The target is an SDR family NAD(P)-dependent oxidoreductase from Candidatus Bathyarchaeota archaeon.
Target sequence: MKELLEETGRIDVLVNNAGYVLTGGAEETSMVEAKAQFETDFFGHVRMTKAVLLTMRKQGSGQIVNISSTAAILPVPFEGYYATAKAALLAWSEALRHEVKSLSIKVSVVEPGFFKTNLGHTRKVAKYTIRDYDELRQRAIATLDDDFENGADPRLVGETVLRIIASRNPKHEYAVGRERRYKTLKHLMPQSIIENGVRRHWKLDR
Starting binder: MSLLEALLEILREREEARELDGDDDPDEPGIARVRPPKFPGDEATFVLEVTMPMYDDDDDKPDPDAKKELTVLVTVN

Folding the sequences together gives this model.
């Protein structure tokens, strides 16, 4: 951070985008792997935000854009630690937005769904397996692979970030992609309908 | 494609379209300048210097007289 400040002199926007998806059953995932998920996808965002806030407060201006996920809204099987880290980021960002508003610092969260990206290169799978989960885990992974392959154009996330940066009064949340509907559905539909949809899509009753 | 690559691609395409057309589109961002990250390590921070028009809250169209030069940090793996 000090070297960046010496080179730029000011920081107008921080986009916290670093992250990866951890795929693994809740029982199958080691605590080392679970903590690493949080270190990157939650605490990494927190550390970078803390590193820029002093500069932004001195400037009397700043903007933070945190990349979360629709997994924070509708958790799915075998992504529980990823979903939890992204949900923590969403909650933490909303609290921060309240704290820094009077300091003229803006905070927004982007919630992308499935996008055609190189996530297969950055996705991590828990190393230890428990045989009782083999069939479900295999179905869930195949469903996730299919959802990524059929995902939306990653440029939609880029366009959304640029629109947020250009806005004088950005919203606190931006859901992006096909899965942006999950927020409305979860709010309006009975829980049993939501659960049946998840179980059907991830083929959990087969 | 990463978010950083998507941002750079969008900004470059908009700059190229503006040069070919000869007219400024108030909805299009200006030239992005990228400083390579200084690492070793697992995480990287890219610095983008962007000129872009600004939007009011409920408007779909930017204010043509309201352009800002911004220093944008983007973290990547």
């Amino acid at each position: 951070m000090k070297e960046l400040l010496e080179e730029t002199g000011r920081i107008d926007v921080l986009v916290n985008n670093a992250g990866y998806v951890l795929t693994g059953g809740a029982e199958e995932t080691s605590m080392v792997e679970a903590k690493a998920q949080f270190e990157t996808d939650f605490f990494g965002h927190v550390r970078m935000t803390k590193a820029v806030l002093l500069t932004m407060r001195k400037q009397g201006s700043g903007q933070i854009v945190n990349i979360s996920s629709t997994a924070a809204i509708l958790p799915v099987p075998f992504e529980g630690y990823y979903a939890t880290a992204k949900a923590a980021l969403l909650a933490w960002s909303e609290a921060l937005r309240h704290e820094v508003k009077s300091l003229s610092i803006k905070v927004s969260v982007v919630e992308p769904g499935f996008f055609k990206t190189n996530l297969g290169h950055t996705r991590k799978v828990a190393k230890y397996t428990i045989r009782d989960y083999d069939e479900l885990r295999q179905r869930a992974i195949a469903t996730l692979d299919d959802d990524f392959e059929n995902g939306a154009d990653p440029r939609l996330v880029g366009e959304t970030v640029l629109r947020i940066i250009a806005s004088r009064n950005p919203k606190h949340e931006y859901a992006v992609g096909r899965e942006r509907r999950y927020k409305t559905l979860k709010h309006l539909m009975p829980q049993s309908i939501i659960e049946n949809g998840v179980r059907r899509h991830w083929k959990l009753d087969r | 494609m990463s978010l950083l690559e998507a941002l750079l691609e969008i900004l470059r395409e908009r700059e190229e379209a503006r040069e070919l057309d000869g007219d400024d589109d108030p909805d299009e961002p200006g030239i992005a300048r990228v400083r390579p990250p200084k690492f070793p390590g697992d995480e990287a921070t890219f610095v983008l210097e962007v000129t872009m028009p600004m939007y009011d809250d409920d408007d779909d169209k930017p204010d043509p007289d309201a352009k800002k030069e911004l220093t944008v940090l983007v973290t990547v793996n």
Every effect on binding described here, like the structures themselves, was computed by judging a modelled interface; nothing was measured in a laboratory.

Trial 1 made two changes to the starting design, the first incumbent: threonine 45 to tryptophan and tyrosine 55 to phenylalanine. In the binder's second strand, Thr45 rested on the target's Leu4. Tyr55, in the loop that follows, packed against target Arg163 and Ala166 and paired backbone to backbone with Ala166 and Arg168. The variant ranked level with the incumbent, so neither change was kept. Trp45 still sat on Leu4, while Phe55 packed on Arg168 and lost both backbone hydrogen bonds. The binder's Asp56 also gave up its salt bridge with Arg168. New contacts from binder Phe39 to target Glu3 and from binder Val47 to Leu4 may have offset those losses.

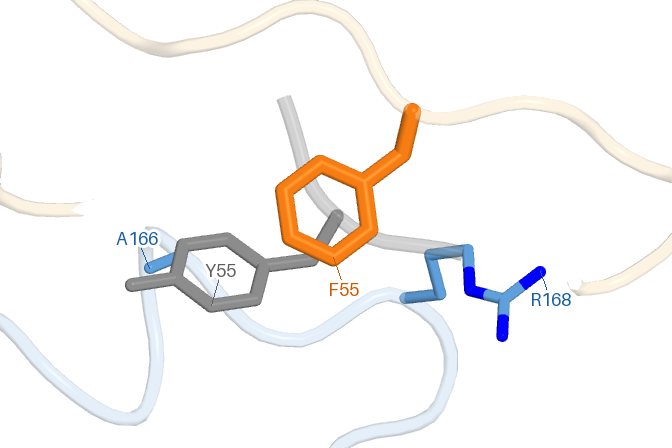
Close-up of tyrosine 55 to phenylalanine, with the old side chain gray, the new one orange and target residues Ala166 and Arg168 blue; the old binder is laid onto the new pose. Here and below, any dashes link polar atoms that lie close in one sampled model; some don't hold up in repeat predictions, and the text doesn't count them.

Trial 2, again from the starting design, changed methionine 1 to isoleucine and alanine 6 to isoleucine. Met1, at the very start of the chain, packed on target Pro154 and Arg155. Ala6, in the helix, only came near the same two residues. The result was a draw, and the incumbent stayed as it was. Ile6 now packed on Pro154 and Arg155, while Ile1 kept only a hydrogen bond from its backbone to target Asn118. The larger side chain at 6 had probably taken over the contact that Met1 used to make, leaving little net gain. Elsewhere, binder Glu9 lost its salt bridge with Arg155.

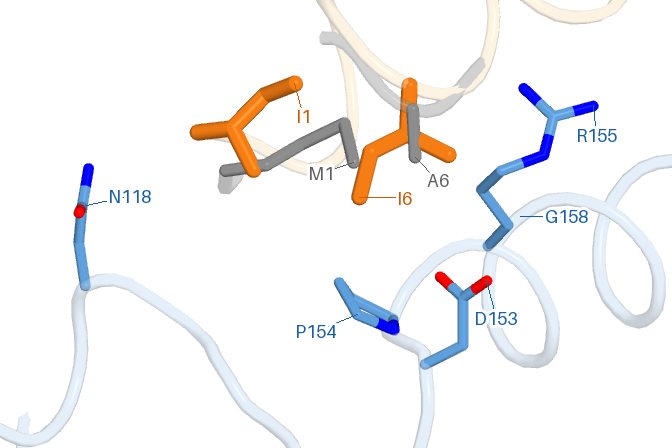
Close-up of methionine 1 to isoleucine and alanine 6 to isoleucine, with target residues Asn118, Asp153, Pro154, Arg155 and Gly158.

Trial 3 carried four changes: arginine 18 to tryptophan, aspartate 21 to phenylalanine, aspartate 60 to glycine and alanine 66 to aspartate. Arg18 and Asp21, toward the end of the helix, had no steady contact with the target. Asp60, in a loop, formed a salt bridge with target Arg163, and Ala66, in the same long loop, was merely close to Arg168. The variant ranked better and became the incumbent with all four changes. Asp66 now made a salt bridge with Arg168, whereas Gly60 touched nothing steadily and the bridge to Arg163 was gone. Trp18 and Phe21 still did not reach the target. The new pairing of opposite charges at 66 is a likely contributor, but the four changes were never separated.

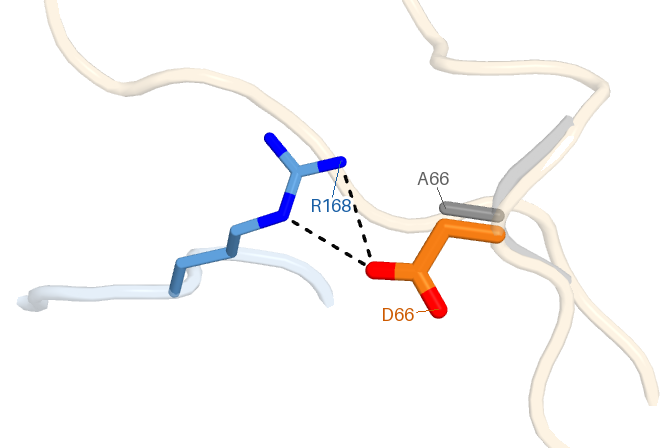
Close-up of alanine 66 to aspartate, with target residue Arg168.

Trial 4 changed proline 40 to valine and tyrosine 55 to leucine. Pro40, in the first strand, had no steady target contact. Tyr55 packed on target Ala166 and kept its backbone pairing with Ala166 and Arg168. With both changes the design was expected to be a stronger binder, and it replaced the incumbent. Leu55 packed on Arg163 as well as Ala166 and held on to backbone hydrogen bonds with Ala166 and Arg168. Val40 made no steady contact. An apolar side chain without a hydroxyl may suit the spot beside Ala166, though the gain belongs to the pair. Binder Asp57 also picked up a salt bridge with Arg168.

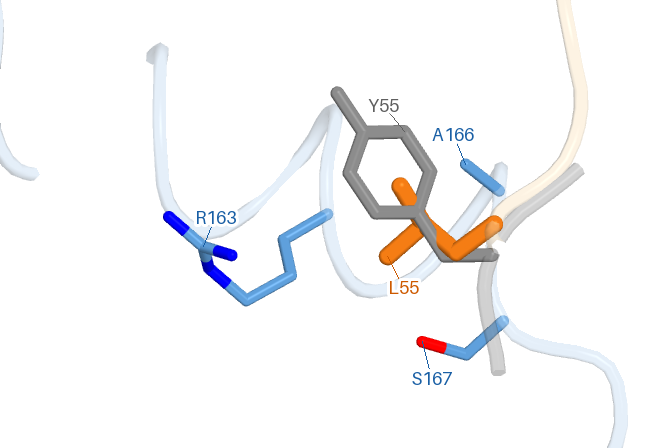
Close-up of tyrosine 55 to leucine, with target residues Arg163, Ala166 and Ser167.

Trial 5 tried lysine 38 to phenylalanine with glutamate 43 to lysine. In this incumbent's pose, Lys38 in the first strand packed on target Leu4, and Glu43, in the loop after it, packed on target Ala18. There was no real difference in rank, and neither change was adopted. Phe38 moved onto target Met1 and Lys43 onto target Thr40. The binder's own Arg35 formed a new salt bridge with target Glu7, which may have balanced the contacts lost by binder Thr45, Val47 and Thr71.

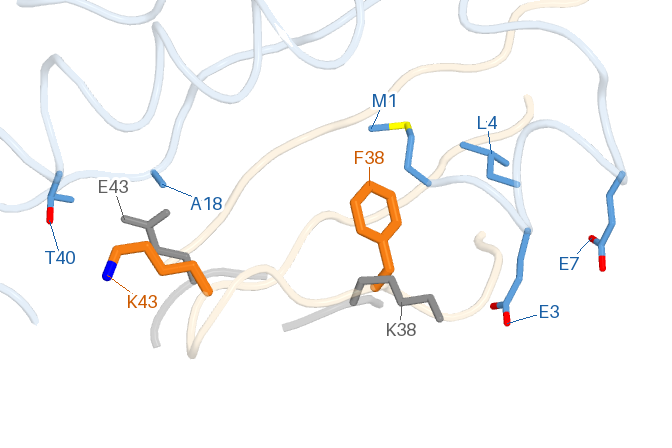
Close-up of lysine 38 to phenylalanine and glutamate 43 to lysine, with target residues Met1, Glu3, Leu4, Glu7, Ala18 and Thr40.

Trial 6 changed glutamate 5 to alanine and leucine 7 to lysine, both in the helix. Glu5 had no steady contact, while Leu7 packed on target Gly158, Val161 and Leu162. The variant ranked worse and was dropped. Lys7 lost all three contacts and the binder shifted in its pose, costing binder Leu3 its packing on target Asn17 and Ile67. A charged side chain is probably a poor match for the apolar surface that Leu7 covered.

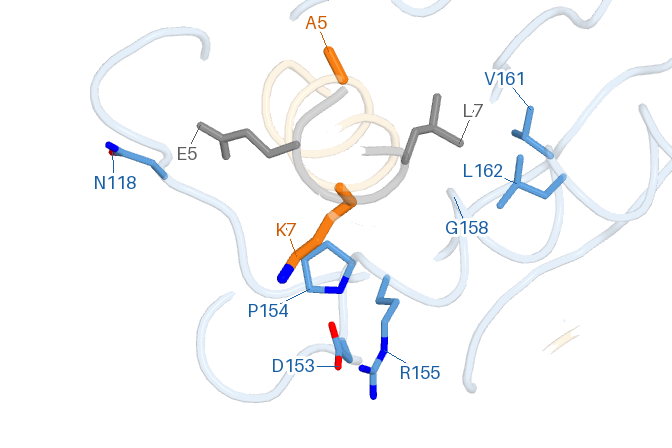
Close-up of leucine 7 to lysine and glutamate 5 to alanine, with target residues Asn118, Asp153, Pro154, Arg155, Gly158, Val161 and Leu162.

Trial 7 returned leucine 55 to tyrosine and changed leucine 70 to alanine. Leu55 packed on target Arg163 and Ala166, with its backbone bonded to Ala166 and Arg168; Leu70, in the third strand, packed on target Asp12. This pair ranked worse than the incumbent, which was retained. Yet Tyr55 kept the same packing and backbone bonds, and Ala70 still touched Asp12. The contacts at the two changed positions therefore do not explain the drop, although binder Val47 and Thr71 did lose contacts with target Thr8 and Arg10.

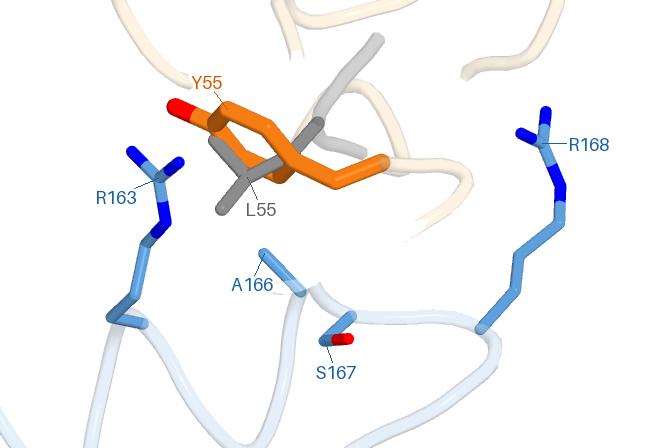
Close-up of leucine 55 to tyrosine, with target residues Arg163, Ala166, Ser167 and Arg168.

Trial 8 changed leucine 55 to glutamine and valine 72 to glutamate. Leu55 had the contacts just described, and Val72, in the third strand, packed on target Val13. The variant ranked far worse, and the incumbent stood. The model could not place this binder reliably, so there are no new contacts to read. A charged glutamate facing apolar Val13 is a plausible cause, but the polar glutamine at 55 came with it and cannot be ruled out.

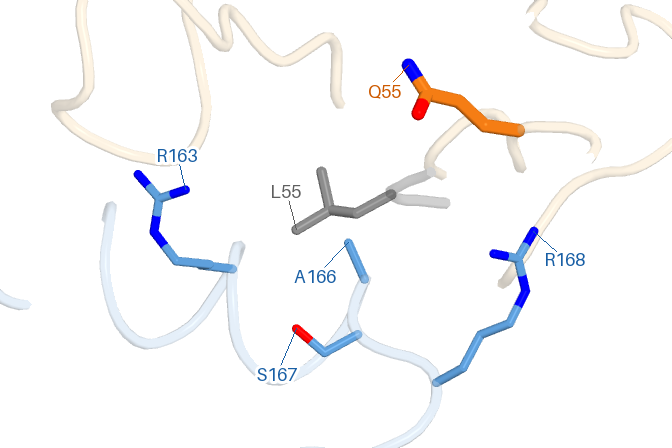
Close-up of leucine 55 to glutamine, laid onto the earlier design's pose, with target residues Arg163, Ala166, Ser167 and Arg168.

Trial 9 combined leucine 11 to lysine, methionine 54 to isoleucine, leucine 55 to alanine and glutamate 69 to tyrosine. Leu11, in the helix, packed on target Leu162; Met54, in the loop, packed on Ala166 beside Leu55's contacts; Glu69, at the edge of the third strand, was only near target Asp12. The combination was expected to be a much weaker binder and was set aside. Lys11, Ile54 and Ala55 all lost steady contact with the target, and Tyr69 came no closer than Glu69 had. Losing apolar packing at three places at once is the likely reason, with no way to apportion the blame.

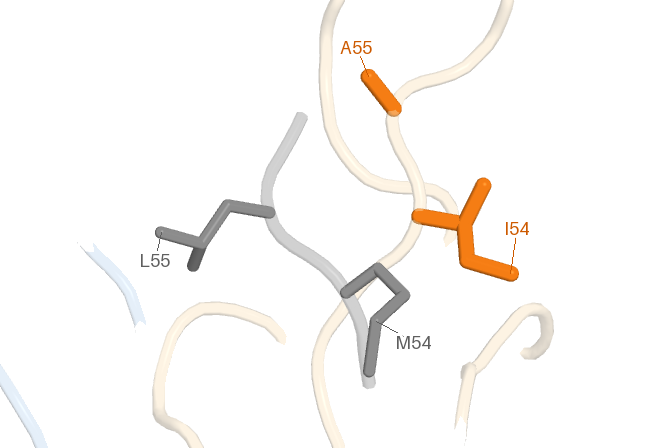
Close-up of leucine 55 to alanine and methionine 54 to isoleucine, with the old binder laid onto the new pose; no target residue is close enough to be drawn.

Trial 10 changed glycine 41 to proline and leucine 70 to phenylalanine. Gly41, in a loop, had no steady target contact, and Leu70 packed on target Asp12. The variant ranked better, and both changes entered the incumbent. Phe70 still packed on Asp12 and now reached target Ile165 too. Pro41 touched nothing steadily, but its neighbor Glu43 gained a side-chain hydrogen bond to the backbone of target Met1. The larger apolar ring at 70 probably helped by covering Ile165, though proline 41 may share the credit.

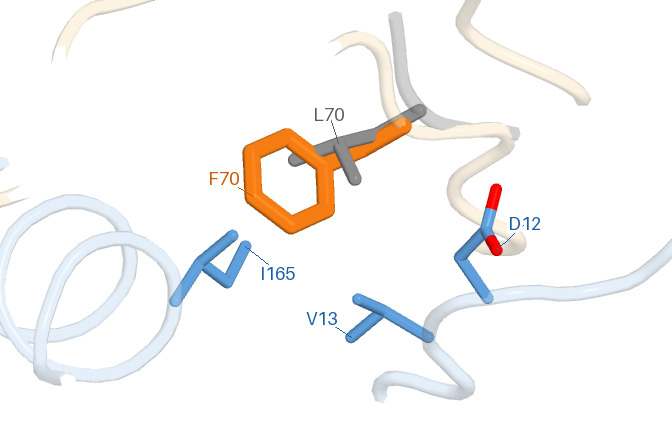
Close-up of leucine 70 to phenylalanine, with target residues Asp12, Val13 and Ile165.

Trial 11 paired lysine 38 to proline with glutamate 69 to aspartate. Lys38 now packed on target Glu7 and formed a salt bridge with it; Glu69 was still only close to Asp12. The pair ranked worse and was not kept. Pro38 packed on target Leu4 instead, and Asp69 sat much as Glu69 had. Proline has no charge to offer Glu7, which probably mattered, and Glu43 also lost its hydrogen bond to Met1.

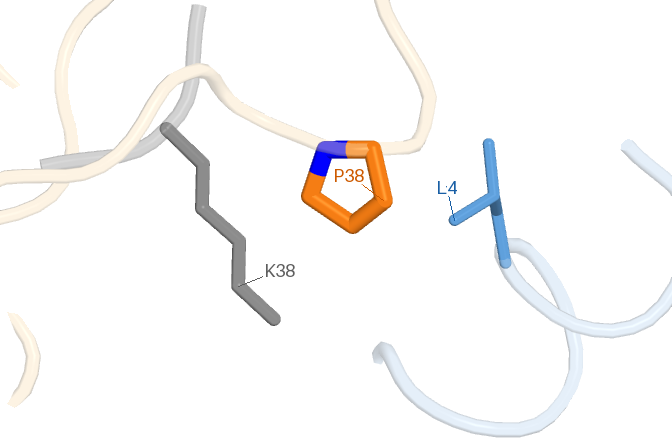
Close-up of lysine 38 to proline, with the old binder laid onto the new pose and target residue Leu4.

Trial 12 changed leucine 7 to isoleucine and methionine 52 to glutamine. Leu7 packed on target Gly158, Val161 and Leu162, and Met52, in the second strand, packed on target Leu162 and Ile165. The double change was expected to be a weaker binder, so the incumbent held. Ile7 kept all three contacts. Gln52 made a side-chain hydrogen bond to the backbone of Leu162 and packed on Ala166, but gave up its contact with Ile165. A polar side chain probably suits this apolar patch less well than methionine, though isoleucine 7 was not tested alone.

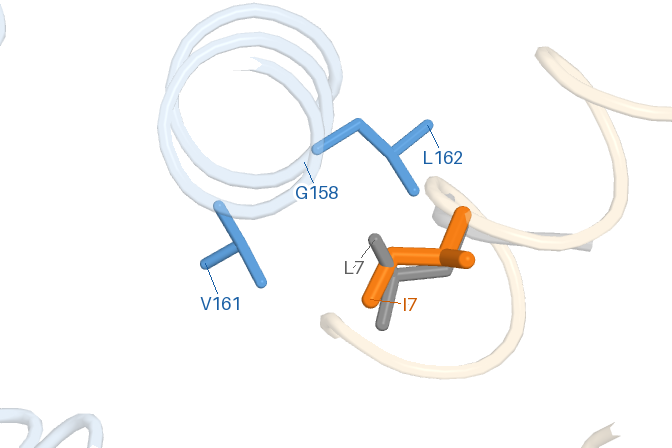
Close-up of leucine 7 to isoleucine, with target residues Gly158, Val161 and Leu162.

Trial 13 made four changes: lysine 38 to proline, glutamate 43 to isoleucine, aspartate 63 to asparagine and glutamate 69 to aspartate. Lys38 bridged to target Glu7, Glu43 hydrogen-bonded to the backbone of Met1 and packed on Leu4, Asp63 in the long loop bridged to Arg168, and Glu69 lay near Asp12. The set ranked worse and went no further. Pro38 and Asn63 had no steady contact, Ile43 packed on target Ala18, and Asp69 changed little. Two salt bridges had gone with the charges that made them, a likely but unseparated cause.

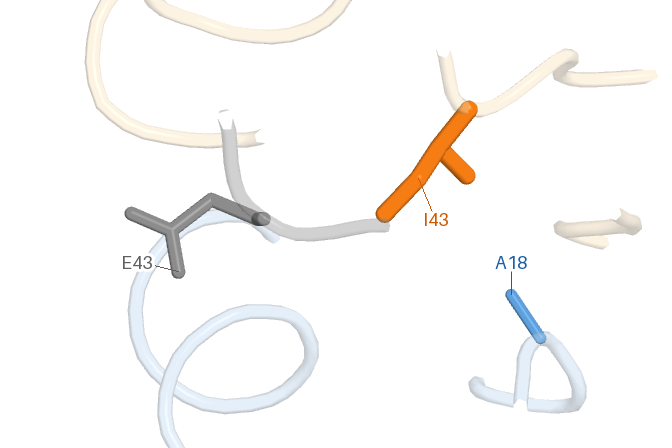
Close-up of glutamate 43 to isoleucine, with the old binder laid onto the new pose and target residue Ala18.

Trial 14 changed arginine 14 to valine, valine 40 to glutamate, glutamate 43 to leucine and phenylalanine 70 to aspartate. Arg14, in the helix, formed a salt bridge with target Glu159; Val40 packed on target Glu3 and Leu4; Glu43 held Met1 and Leu4; Phe70 covered Asp12 and Ile165. The variant ranked far worse and was rejected. Val14 lost its contact, and Leu43 packed on Met1. Glu40 now lay close to target Glu7, and Asp70 close to Asp12. Negative charges set beside negative charges probably did much of the harm.

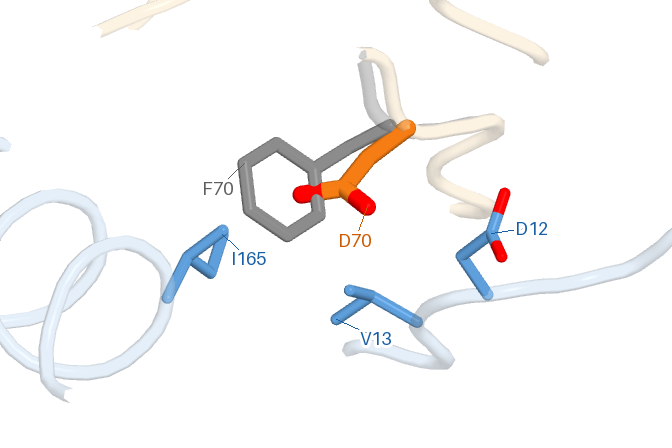
Close-up of phenylalanine 70 to aspartate, with target residues Asp12, Val13 and Ile165.

Trial 15 changed glutamate 43 to arginine and phenylalanine 70 to tyrosine, starting from the same contacts at both positions. It ranked worse, leaving the incumbent in place. Tyr70 still packed on Asp12 and Ile165, while Arg43 packed on target Met48 and no longer bonded to Met1. That lost hydrogen bond is one possible reason, but the added hydroxyl at 70 could also have counted.

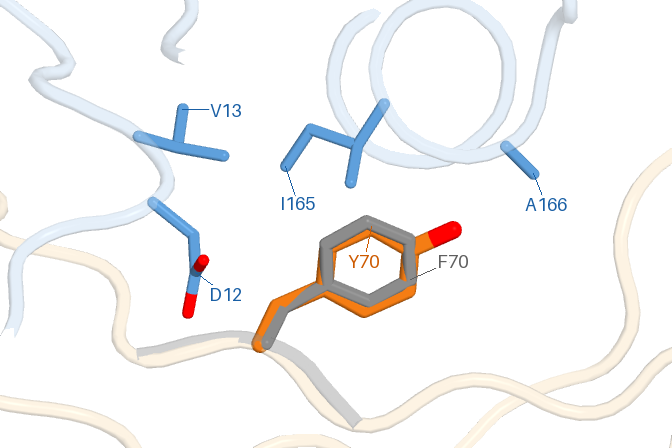
Close-up of phenylalanine 70 to tyrosine, with target residues Asp12, Val13, Ile165 and Ala166.

The best design overall was therefore the one from trial 10, carrying the changes of trials 3, 4 and 10. It ranked far better than the starting design.
Final binder: MSLLEALLEILREREEAWELFGDDDPDEPGIARVRPPKFVPDEATFVLEVTMPMLDDDDGKPDPDDKKEFTVLVTVN

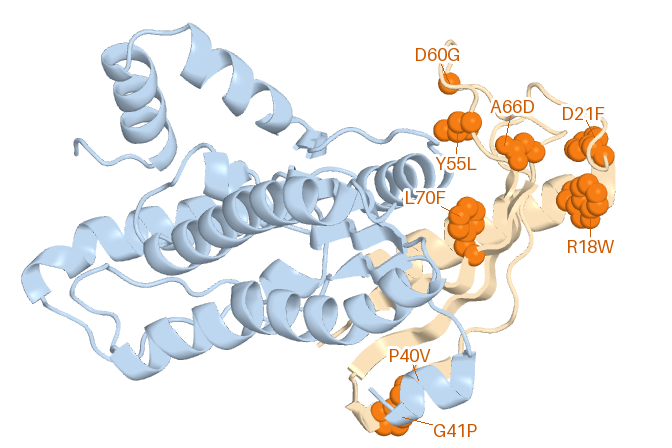
The whole final complex, with the target pale blue, the binder pale orange and the side chains that differ from the start shown as orange spheres.

The predictions favor a binder that offers this target an apolar helix face, a well-paired strand and well-placed charges. On the helix, Leu3, Leu7, Ile10 and Leu11 cover a patch that includes target Val161 and Leu162; lysine at 7 or 11 appeared only in variants that ranked lower. Around it, Glu9 and Glu13 pair with target Arg155, and Arg14 with Glu159.

The third strand, from Thr71 to Thr75, pairs its backbone with the target's strand from Val13 and the loop just beyond. Position 72 favors an apolar side chain, and position 70 a phenylalanine that spans Asp12 and Ile165. Alanine, aspartate and tyrosine at 70 all came in lower-ranked variants, each alongside other changes. Methionine at 52 and leucine at 55 suit the apolar ground around Ile165 and Ala166.

Acids at 57, 63 and 66 gather near target Arg168, and a positive charge near Glu7 appears useful, whether from Lys38 or, as in trial 5, from Arg35. What the predictions advise against is acidic side chains beside target Glu7, Asp12 or Val13, and polar or shortened ones where the interface is apolar. Because every trial combined changes, these remain leanings to test one position at a time.